The target is a bacterial polymerase nucleotidyl transferase domain-containing protein.

Target sequence: MSELRDHHCIDAATREAVQRFMARAKASPALPGVVVGAVLFGSRARGEQRPDSDADVAVLLAGDHACRVDVGLHLADIAFDLMLETDILIEAIPLWQDEWSHPERFSNPALIERIRHEGVFL

Starting binder sequence: MSEEKKEETKAAVRKLLKEVSVMPEEELRKLLEEVDAIVEALVEDPADRRLVARFMRRRVERRLQ

In silico complex, binder last:
Amino acid sequence: MSELRDHHCIDAATREAVQRFMARAKASPALPGVVVGAVLFGSRARGEQRPDSDADVAVLLAGDHACRVDVGLHLADIAFDLMLETDILIEAIPLWQDEWSHPERFSNPALIERIRHEGVFL
Amino acid sequence: MSEEKKEETKAAVRKLLKEVSVMPEEELRKLLEEVDAIVEALVEDPADRRLVARFMRRRVERRLQ
Repeated sequence: MSELRDHHCIDAATREAVQRFMARAKASPALPGVVVGAVLFGSRARGEQRPDSDADVAVLLAGDHACRVDVGLHLADIAFDLMLETDILIEAIPLWQDEWSHPERFSNPALIERIRHEGVFL
Repeated sequence: MSEEKKEETKAAVRKLLKEVSVMPEEELRKLLEEVDAIVEALVEDPADRRLVARFMRRRVERRLQ
């Protein structure tokens, strides 16, 4: 049984698409054991989405930083597959745990602060 | 869409994403203006064109932020 607020804040299609995305990301041999969670943010997290809104997702990664561009491209490949299947575009950004904990280490600290204030852990 | 068509579309998109990742900002702005035409040339299925164009536009916009 889910909490009533969690159910009403995130629509079922978004929740399902992100859950499928995260399952594939966690299972990917390119990212073994490094994916630790997802935070939905943006309009779909605020309940302000249109049917064609992106699902903005911060993918939390453990351990040492890998190449951000390469990880981002791999996440985008997974997101593309799901877009064809679900018609929901997931805009995924990789965030390492130290950037999440210490936003000043990220190129855009204000983005992390926004995610921390409005985001929904999935 | 057939499995073979999905794989062809994915390959084209993956190649374009790699180019976008290293593209200078001026070229990205030109690409943003032309994305629909480029996707039309790469993707046969009209329904897929809309989805791919949306995907590519969003990635280019992120590069420009």

All structures and effects on binding described here come from computation, and none has been measured.

The K10R mutant scores about level with the starting binder, which remains the parent sequence. In binder helix 1, K10 lies against target F80 and forms a salt bridge with target D81. Arginine keeps both interactions and adds some packing against D81, while binder R58 loses its salt bridge to target D56. Either long, basic side chain appears to suit this spot.

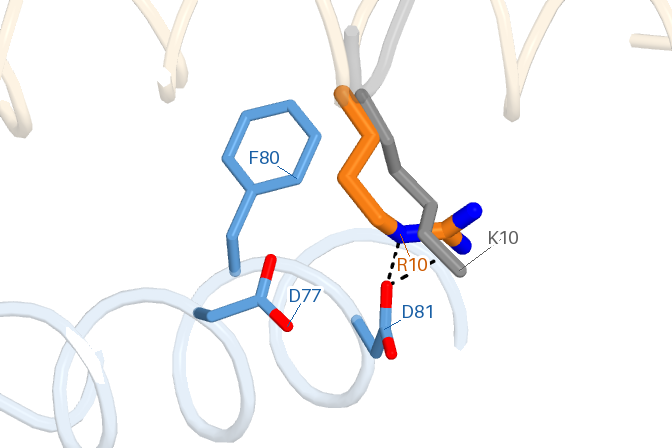
K10R beside target D77, F80 and D81, with the old side chain in gray, the new one in orange and target residues in blue. The close-ups each come from a single predicted structure, whose polar contacts are dashed; only those that persist from model to model count as bonds in the text.

R62Y is expected to leave affinity about the same, and is not kept. In binder helix 3, R62 pairs with target E91 and rests against target I93. Tyrosine retains the I93 contact and gives up the salt bridge, suggesting that this charge pair is dispensable.

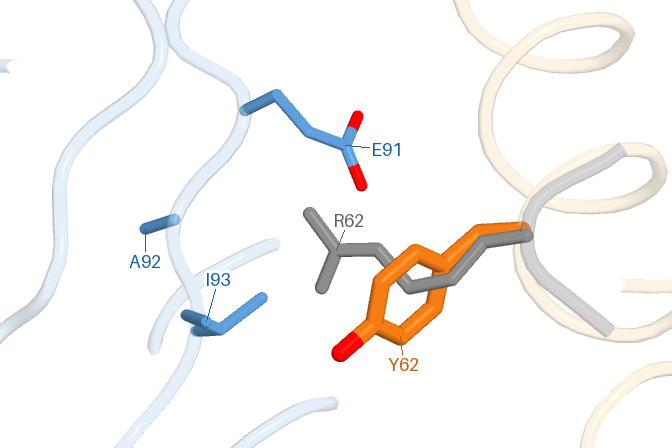
R62Y with target E91, A92 and I93.

The mutant combining K6Q, R14K and L51F scores much like the parent sequence and is set aside. The binder docks differently, however. Its residue 14 trades a salt bridge with target D77 for one with D54 and meets target L89, while its residue 51 moves from target M83 to G72 and L73. Binder Q6 loses the lysine's faint contact with target L84. Similar scores can therefore hide different interfaces.

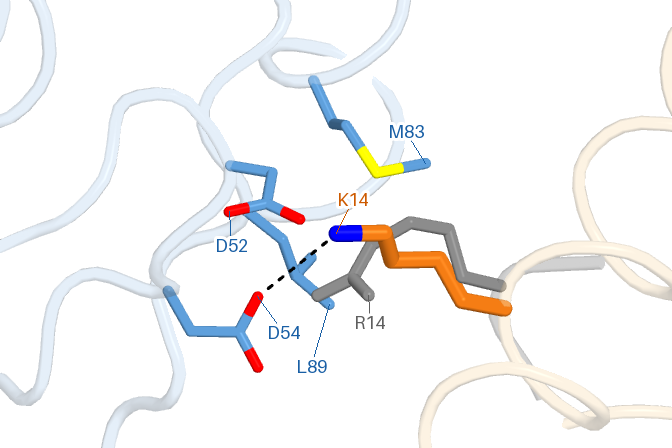
R14K with target D52, D54, M83 and L89, the old binder superimposed on the new pose.

K30R, E33A and E44D together make no appreciable difference to predicted affinity, so the parent sequence stands. Binder positions 30 and 33 lie in helix 2 and position 44 in a loop, and none engages the target consistently before or after mutation. Elsewhere, binder R58 stops packing against target E91, at no evident cost.

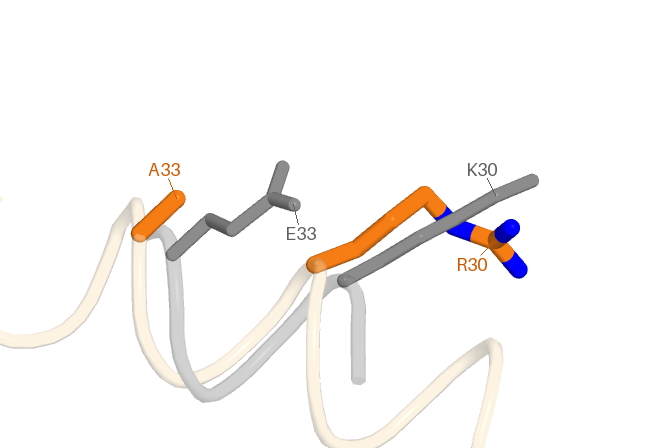
K30R and E33A, with no target residue near enough to draw.

The R14K, R54W and R59A mutant scores below the parent sequence and is dropped. It has no reliably predicted placement, so only the old contacts offer clues. Binder R14 pairs with target D77, and binder R59 only grazes the surface. Binder R54 forms a salt bridge with target D54 and a hydrogen bond to the backbone of target D52. Losing its charge beside that acidic loop is a plausible cause, though the three effects cannot be separated.

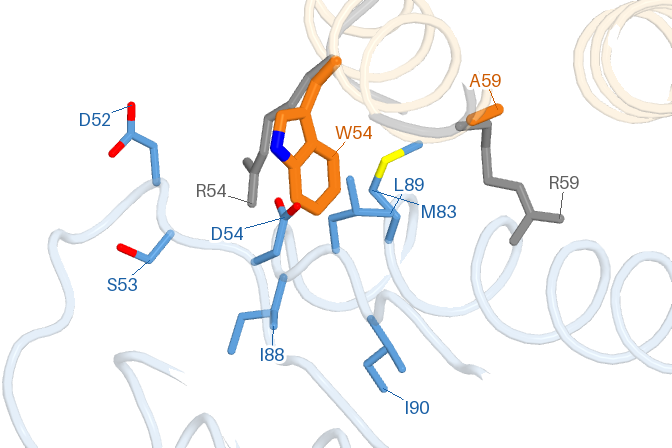
R54W and R59A, superimposed on the parent's pose, with target D52, S53, D54, M83, I88, L89 and I90.

V52I scores on a par with the parent sequence and is not adopted. The valine, in binder helix 3, sits against target F80, and the larger isoleucine also reaches target L84. Binder R14 gains a salt bridge to target D81, and binder L51 a contact with target D87, but these additions bring no clear predicted benefit.

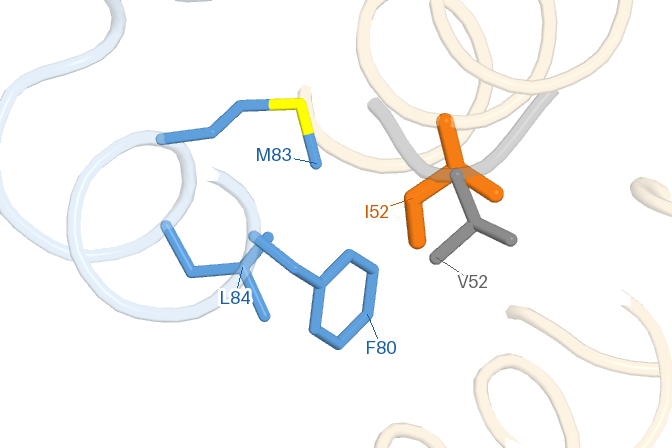
V52I with target F80, M83 and L84.

T9V is expected to enhance affinity greatly, and this mutant becomes the parent sequence. Both residues lean on target F80 from binder helix 1. Valine has nearly the shape of threonine, with a methyl group in place of the hydroxyl, so it probably offers the aromatic ring a better nonpolar partner and avoids burying a polar group. Binder R59 also gains a hydrogen bond to the backbone of target I90, while binder F55 loses touch with target L89. The contacts alone do not explain the size of the gain.

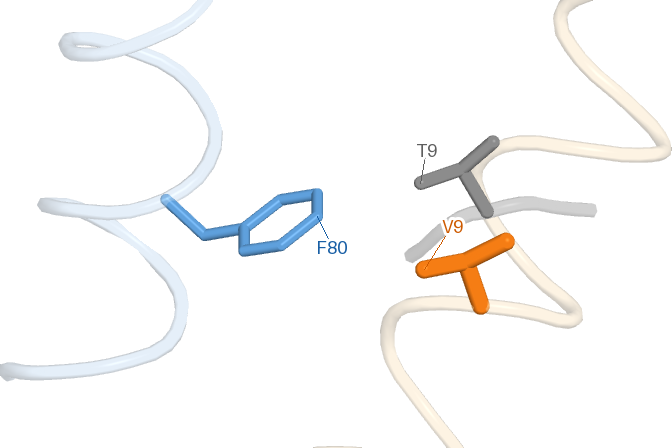
T9V with target F80.

S21V leaves the score essentially unchanged and is not carried forward. Serine and valine both touch target V69 from binder helix 1, and binder F55 regains its contact with target L89. Making a polar residue nonpolar next to a hydrophobic partner evidently does not help everywhere.

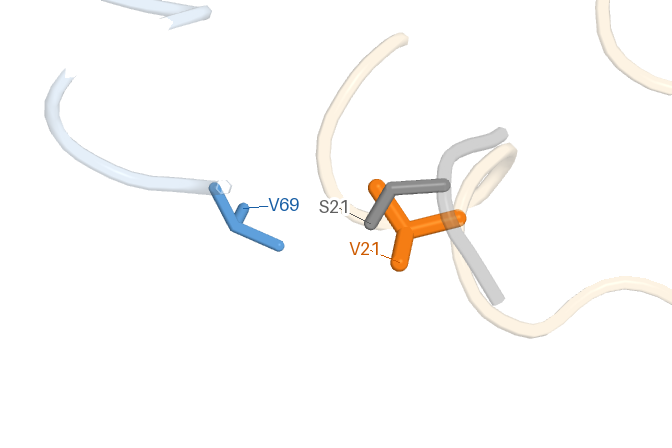
S21V with target V69.

With S2T, R58K and R59H, predicted affinity stays about the same and the parent sequence is retained. Binder position 2, in a loop, makes no lasting target contact in either form. In helix 3, R58 pairs with target D54 in this parent, whereas K58 pairs with D54, D56 and E91. Binder H59 still touches target E91 but lacks the hydrogen bond to the target I90 backbone. These changes may offset one another, or each may matter little.

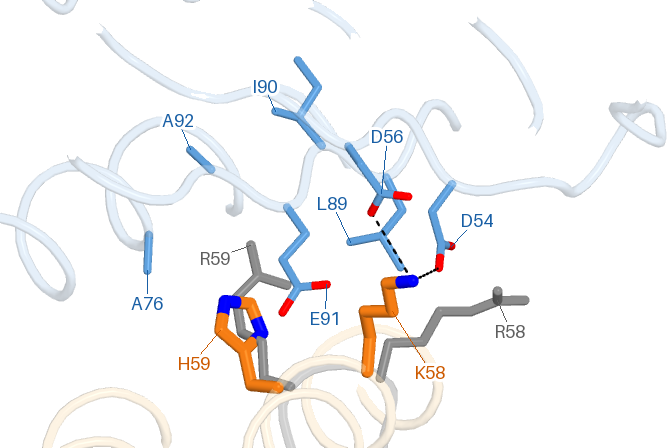
R58K and R59H with target D54, D56, A76, L89, I90, E91 and A92.

R59H alone scores close to the parent sequence and does not replace it. The arginine's hydrogen bond to target I90 and packing against target E91 give way to a glancing contact with target A76, while binder F55 again reaches target L89. That hydrogen bond thus seems unlikely to be the main reason for the gain from T9V.

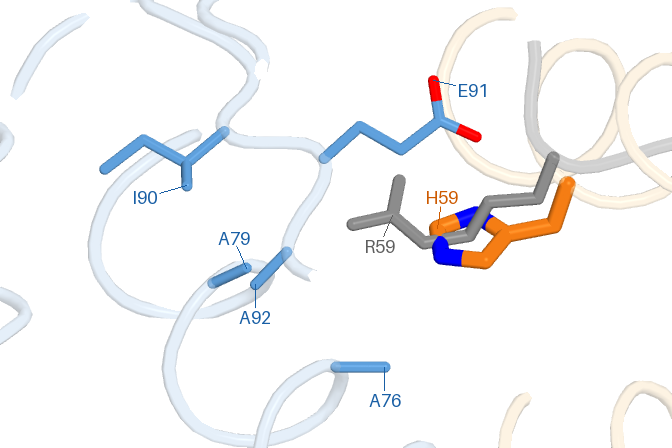
R59H with target A76, A79, I90, E91 and A92.

The K6Q, K10R and R59H mutant scores above the parent sequence and takes its place, so these mutations join T9V. In binder helix 1, Q6 replaces a salt bridge to target D81 with a hydrogen bond and stays against target L84. Binder R10 keeps the lysine's salt bridge to D81 and its packing against target D77 and F80. Binder H59 gives up the bond to target I90, while binder L51 gains target L84 and binder F55 gains target L89. K10R and R59H were each neutral alone, the former on an earlier parent, and K6Q has not been isolated, so the credit belongs to the combination.

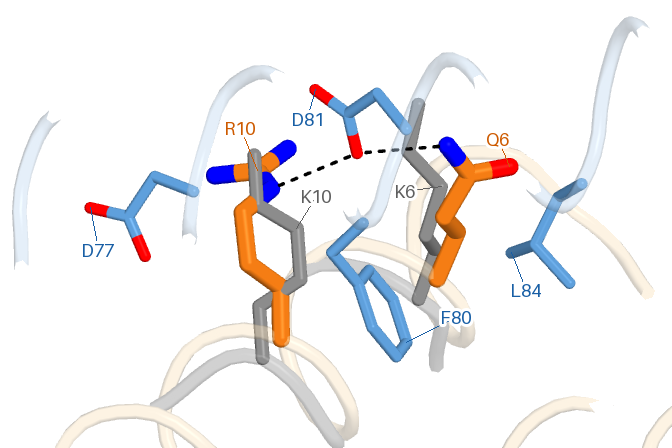
K10R and K6Q with target D77, F80, D81 and L84.

Together, R10L, F55Y and R58K are expected to reduce affinity sharply and are discarded. The binder adopts another pose, in which its L10 lies by target V69, G72 and L73 and the salt bridge to target D81 is gone. Binder F55 had covered target A76, A79, F80, M83 and L89, but Y55 sits on L73, A76 and D77 and hydrogen-bonds to the A76 backbone. Binder K58 pairs with target D77 instead of D54, D56 and E91. Removing a charge at position 10 and bringing a hydroxyl to a nonpolar patch may both disfavor the earlier arrangement.

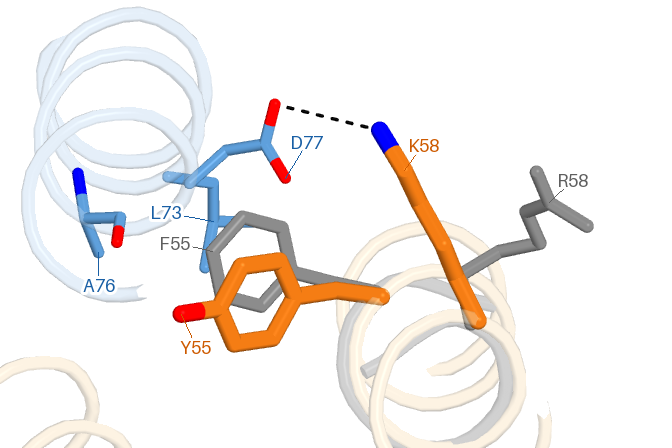
F55Y and R58K with target L73, A76 and D77, the old binder superimposed on the new pose.

The R14I, F55W and H59I mutant scores far below the parent sequence, which is kept. Binder I14 still touches target L73 but cannot form the arginine's salt bridge with target D77, which pairs with binder R10 instead. Binder W55 stays on the hydrophobic patch, losing target A79 and hydrogen-bonding to the backbone of target A76, a residue that binder I59 also contacts. Binder Q6 loses its hydrogen bond to target D81, and binder S21 parts from target V69. The bulkier ring or the lost charge could each be unsettling the fit.

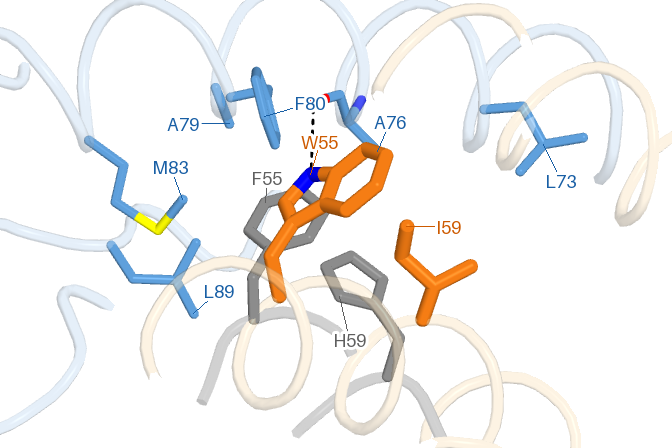
F55W and H59I with target L73, A76, A79, F80, M83 and L89.

R54E is expected to reduce affinity greatly and is rejected. From binder helix 3, R54 pairs with target D54, donates a hydrogen bond to the target D52 backbone and lies against target D52 and L89. With glutamate, no dependable binding pose emerges. The new side chain can supply neither polar interaction and is probably repelled by the aspartates. As a single mutation, this ties the loss directly to binder position 54.

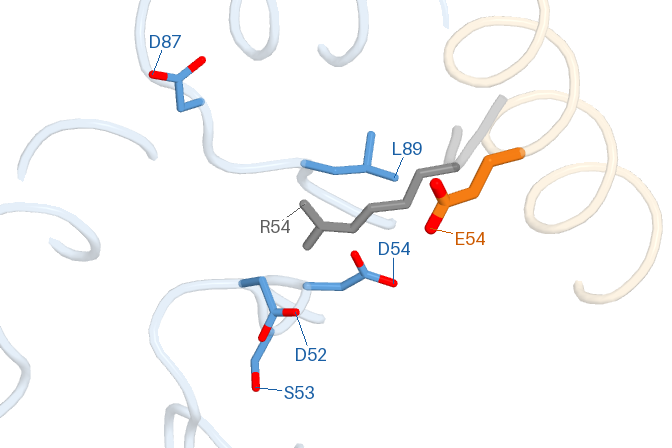
R54E with target D52, S53, D54, D87 and L89.

Combining E26A, E40A and R58K has little effect on the score, and the parent sequence stays. The two glutamates in binder helix 2 have no stable target contacts, nor do the alanines. Binder K58 keeps the salt bridge to target D54 but not those to D56 and E91, and binder R14 gains a hydrogen bond to the target L73 backbone. The full set of charge pairs at position 58 appears unnecessary.

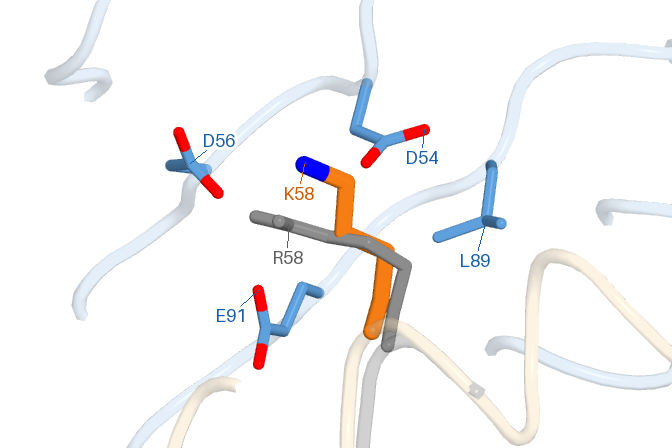
R58K with target D54, D56, L89 and E91.

The mutant carrying R10E, D48E and R54L scores far below the parent sequence and is abandoned. Its position on the target is uncertain. R10E puts a negative charge where the binder had paired with target D81, and R54L removes the partner of target D54, whereas binder D48 had only brushed target L84. Poorer charge complementarity is the likely explanation, in line with the other mutants lacking R54, but no one mutation can be blamed.

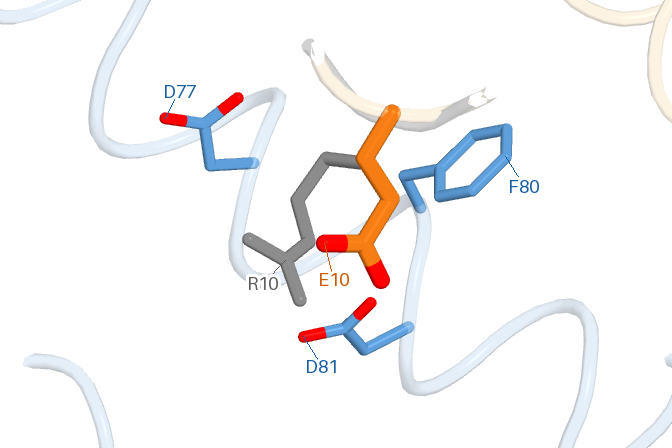
R10E, superimposed on the parent's pose, with target D77, F80 and D81.

R58K by itself is expected to leave affinity much as it is, and is not retained. Here the binder lysine reproduces the arginine's salt bridges to target D54, D56 and E91, and binder R14 again gains a hydrogen bond to the target L73 backbone. This acidic cluster seems to accept either basic residue.

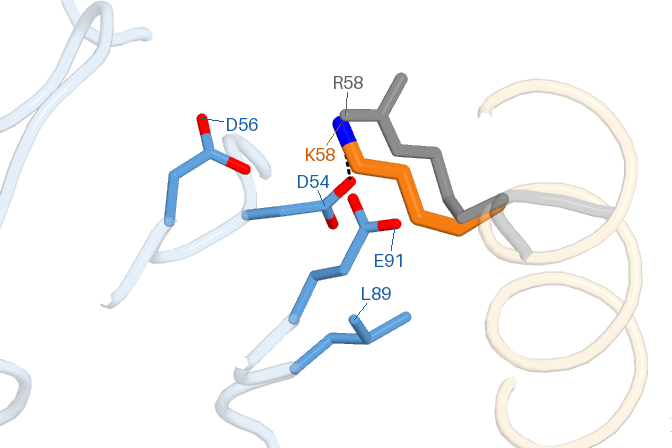
R58K among target D54, D56, L89 and E91.

R14N, D48H and F55W in combination are expected to reduce affinity by a wide margin, and are not kept. The pose shifts, and the short binder N14 loses the arginine's hold on target L73 and D77. Binder W55 again bonds to the target A76 backbone and loses target A79. Binder H48, in helix 3, gains a hydrogen bond to target D87, but binder Q6 loses its bond to target D81 and binder K18 leaves target L73. Both F55W mutants also replace R14, so the two effects remain entangled.

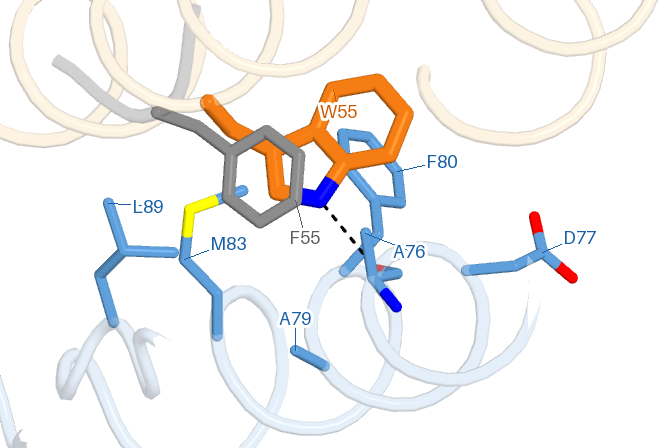
F55W with target A76, D77, A79, F80, M83 and L89.

E19A scores about the same as the parent sequence and is left out. Neither glutamate nor alanine at this position in binder helix 1 makes a persistent contact with the target, which fits the neutral result.

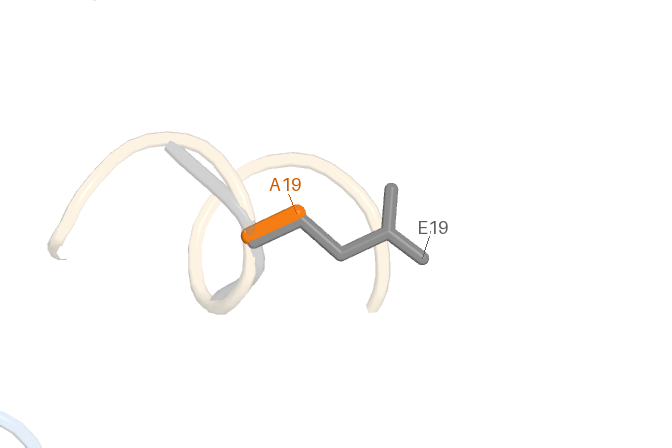
E19A, with no target residue near enough to draw.

The best design overall carries K6Q, T9V, K10R and R59H. It scores far above the starting binder, and its interface is predicted with confidence.

Final binder sequence: MSEEKQEEVRAAVRKLLKEVSVMPEEELRKLLEEVDAIVEALVEDPADRRLVARFMRRHVERRLQ

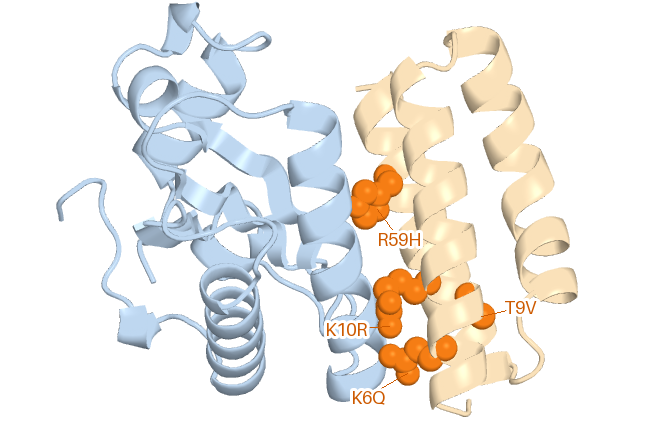
The whole final complex, with the target in pale blue, the binder in pale orange and the side chains that differ from the start as orange spheres.

The predictions favor a binder that uses helices 1 and 3 to cover the hydrophobic patch around target F80 and to meet the surrounding acidic residues with positive charge. At the center, binder V9, L51, V52 and F55 supply the nonpolar surface. Valine in place of threonine at position 9 is the clearest single gain, and position 52 accepts valine or isoleucine. Phenylalanine is the safest choice at 55, since tyrosine and tryptophan appear only in mutants that score far lower, although always alongside other mutations.

Around that center, the predictions favor arginine at binder position 54, facing target D52 and D54, and arginine or lysine at 58, facing target D54, D56 and E91. Binder helix 1 does best with a basic residue at 10 for target D81, arginine at 14 for target D77 and, as part of the favored combination, glutamine at 6 to hydrogen-bond with D81. Binder positions 21, 59 and 62 tolerate the single mutations tried, and changes away from the interface, including those in helix 2, offer no predicted gain.

The main thing to avoid is an acidic residue at binder position 54. More tentatively, the predictions also disfavor removing the positive charge at 10, 14 or 54, and placing a larger or more polar ring at 55.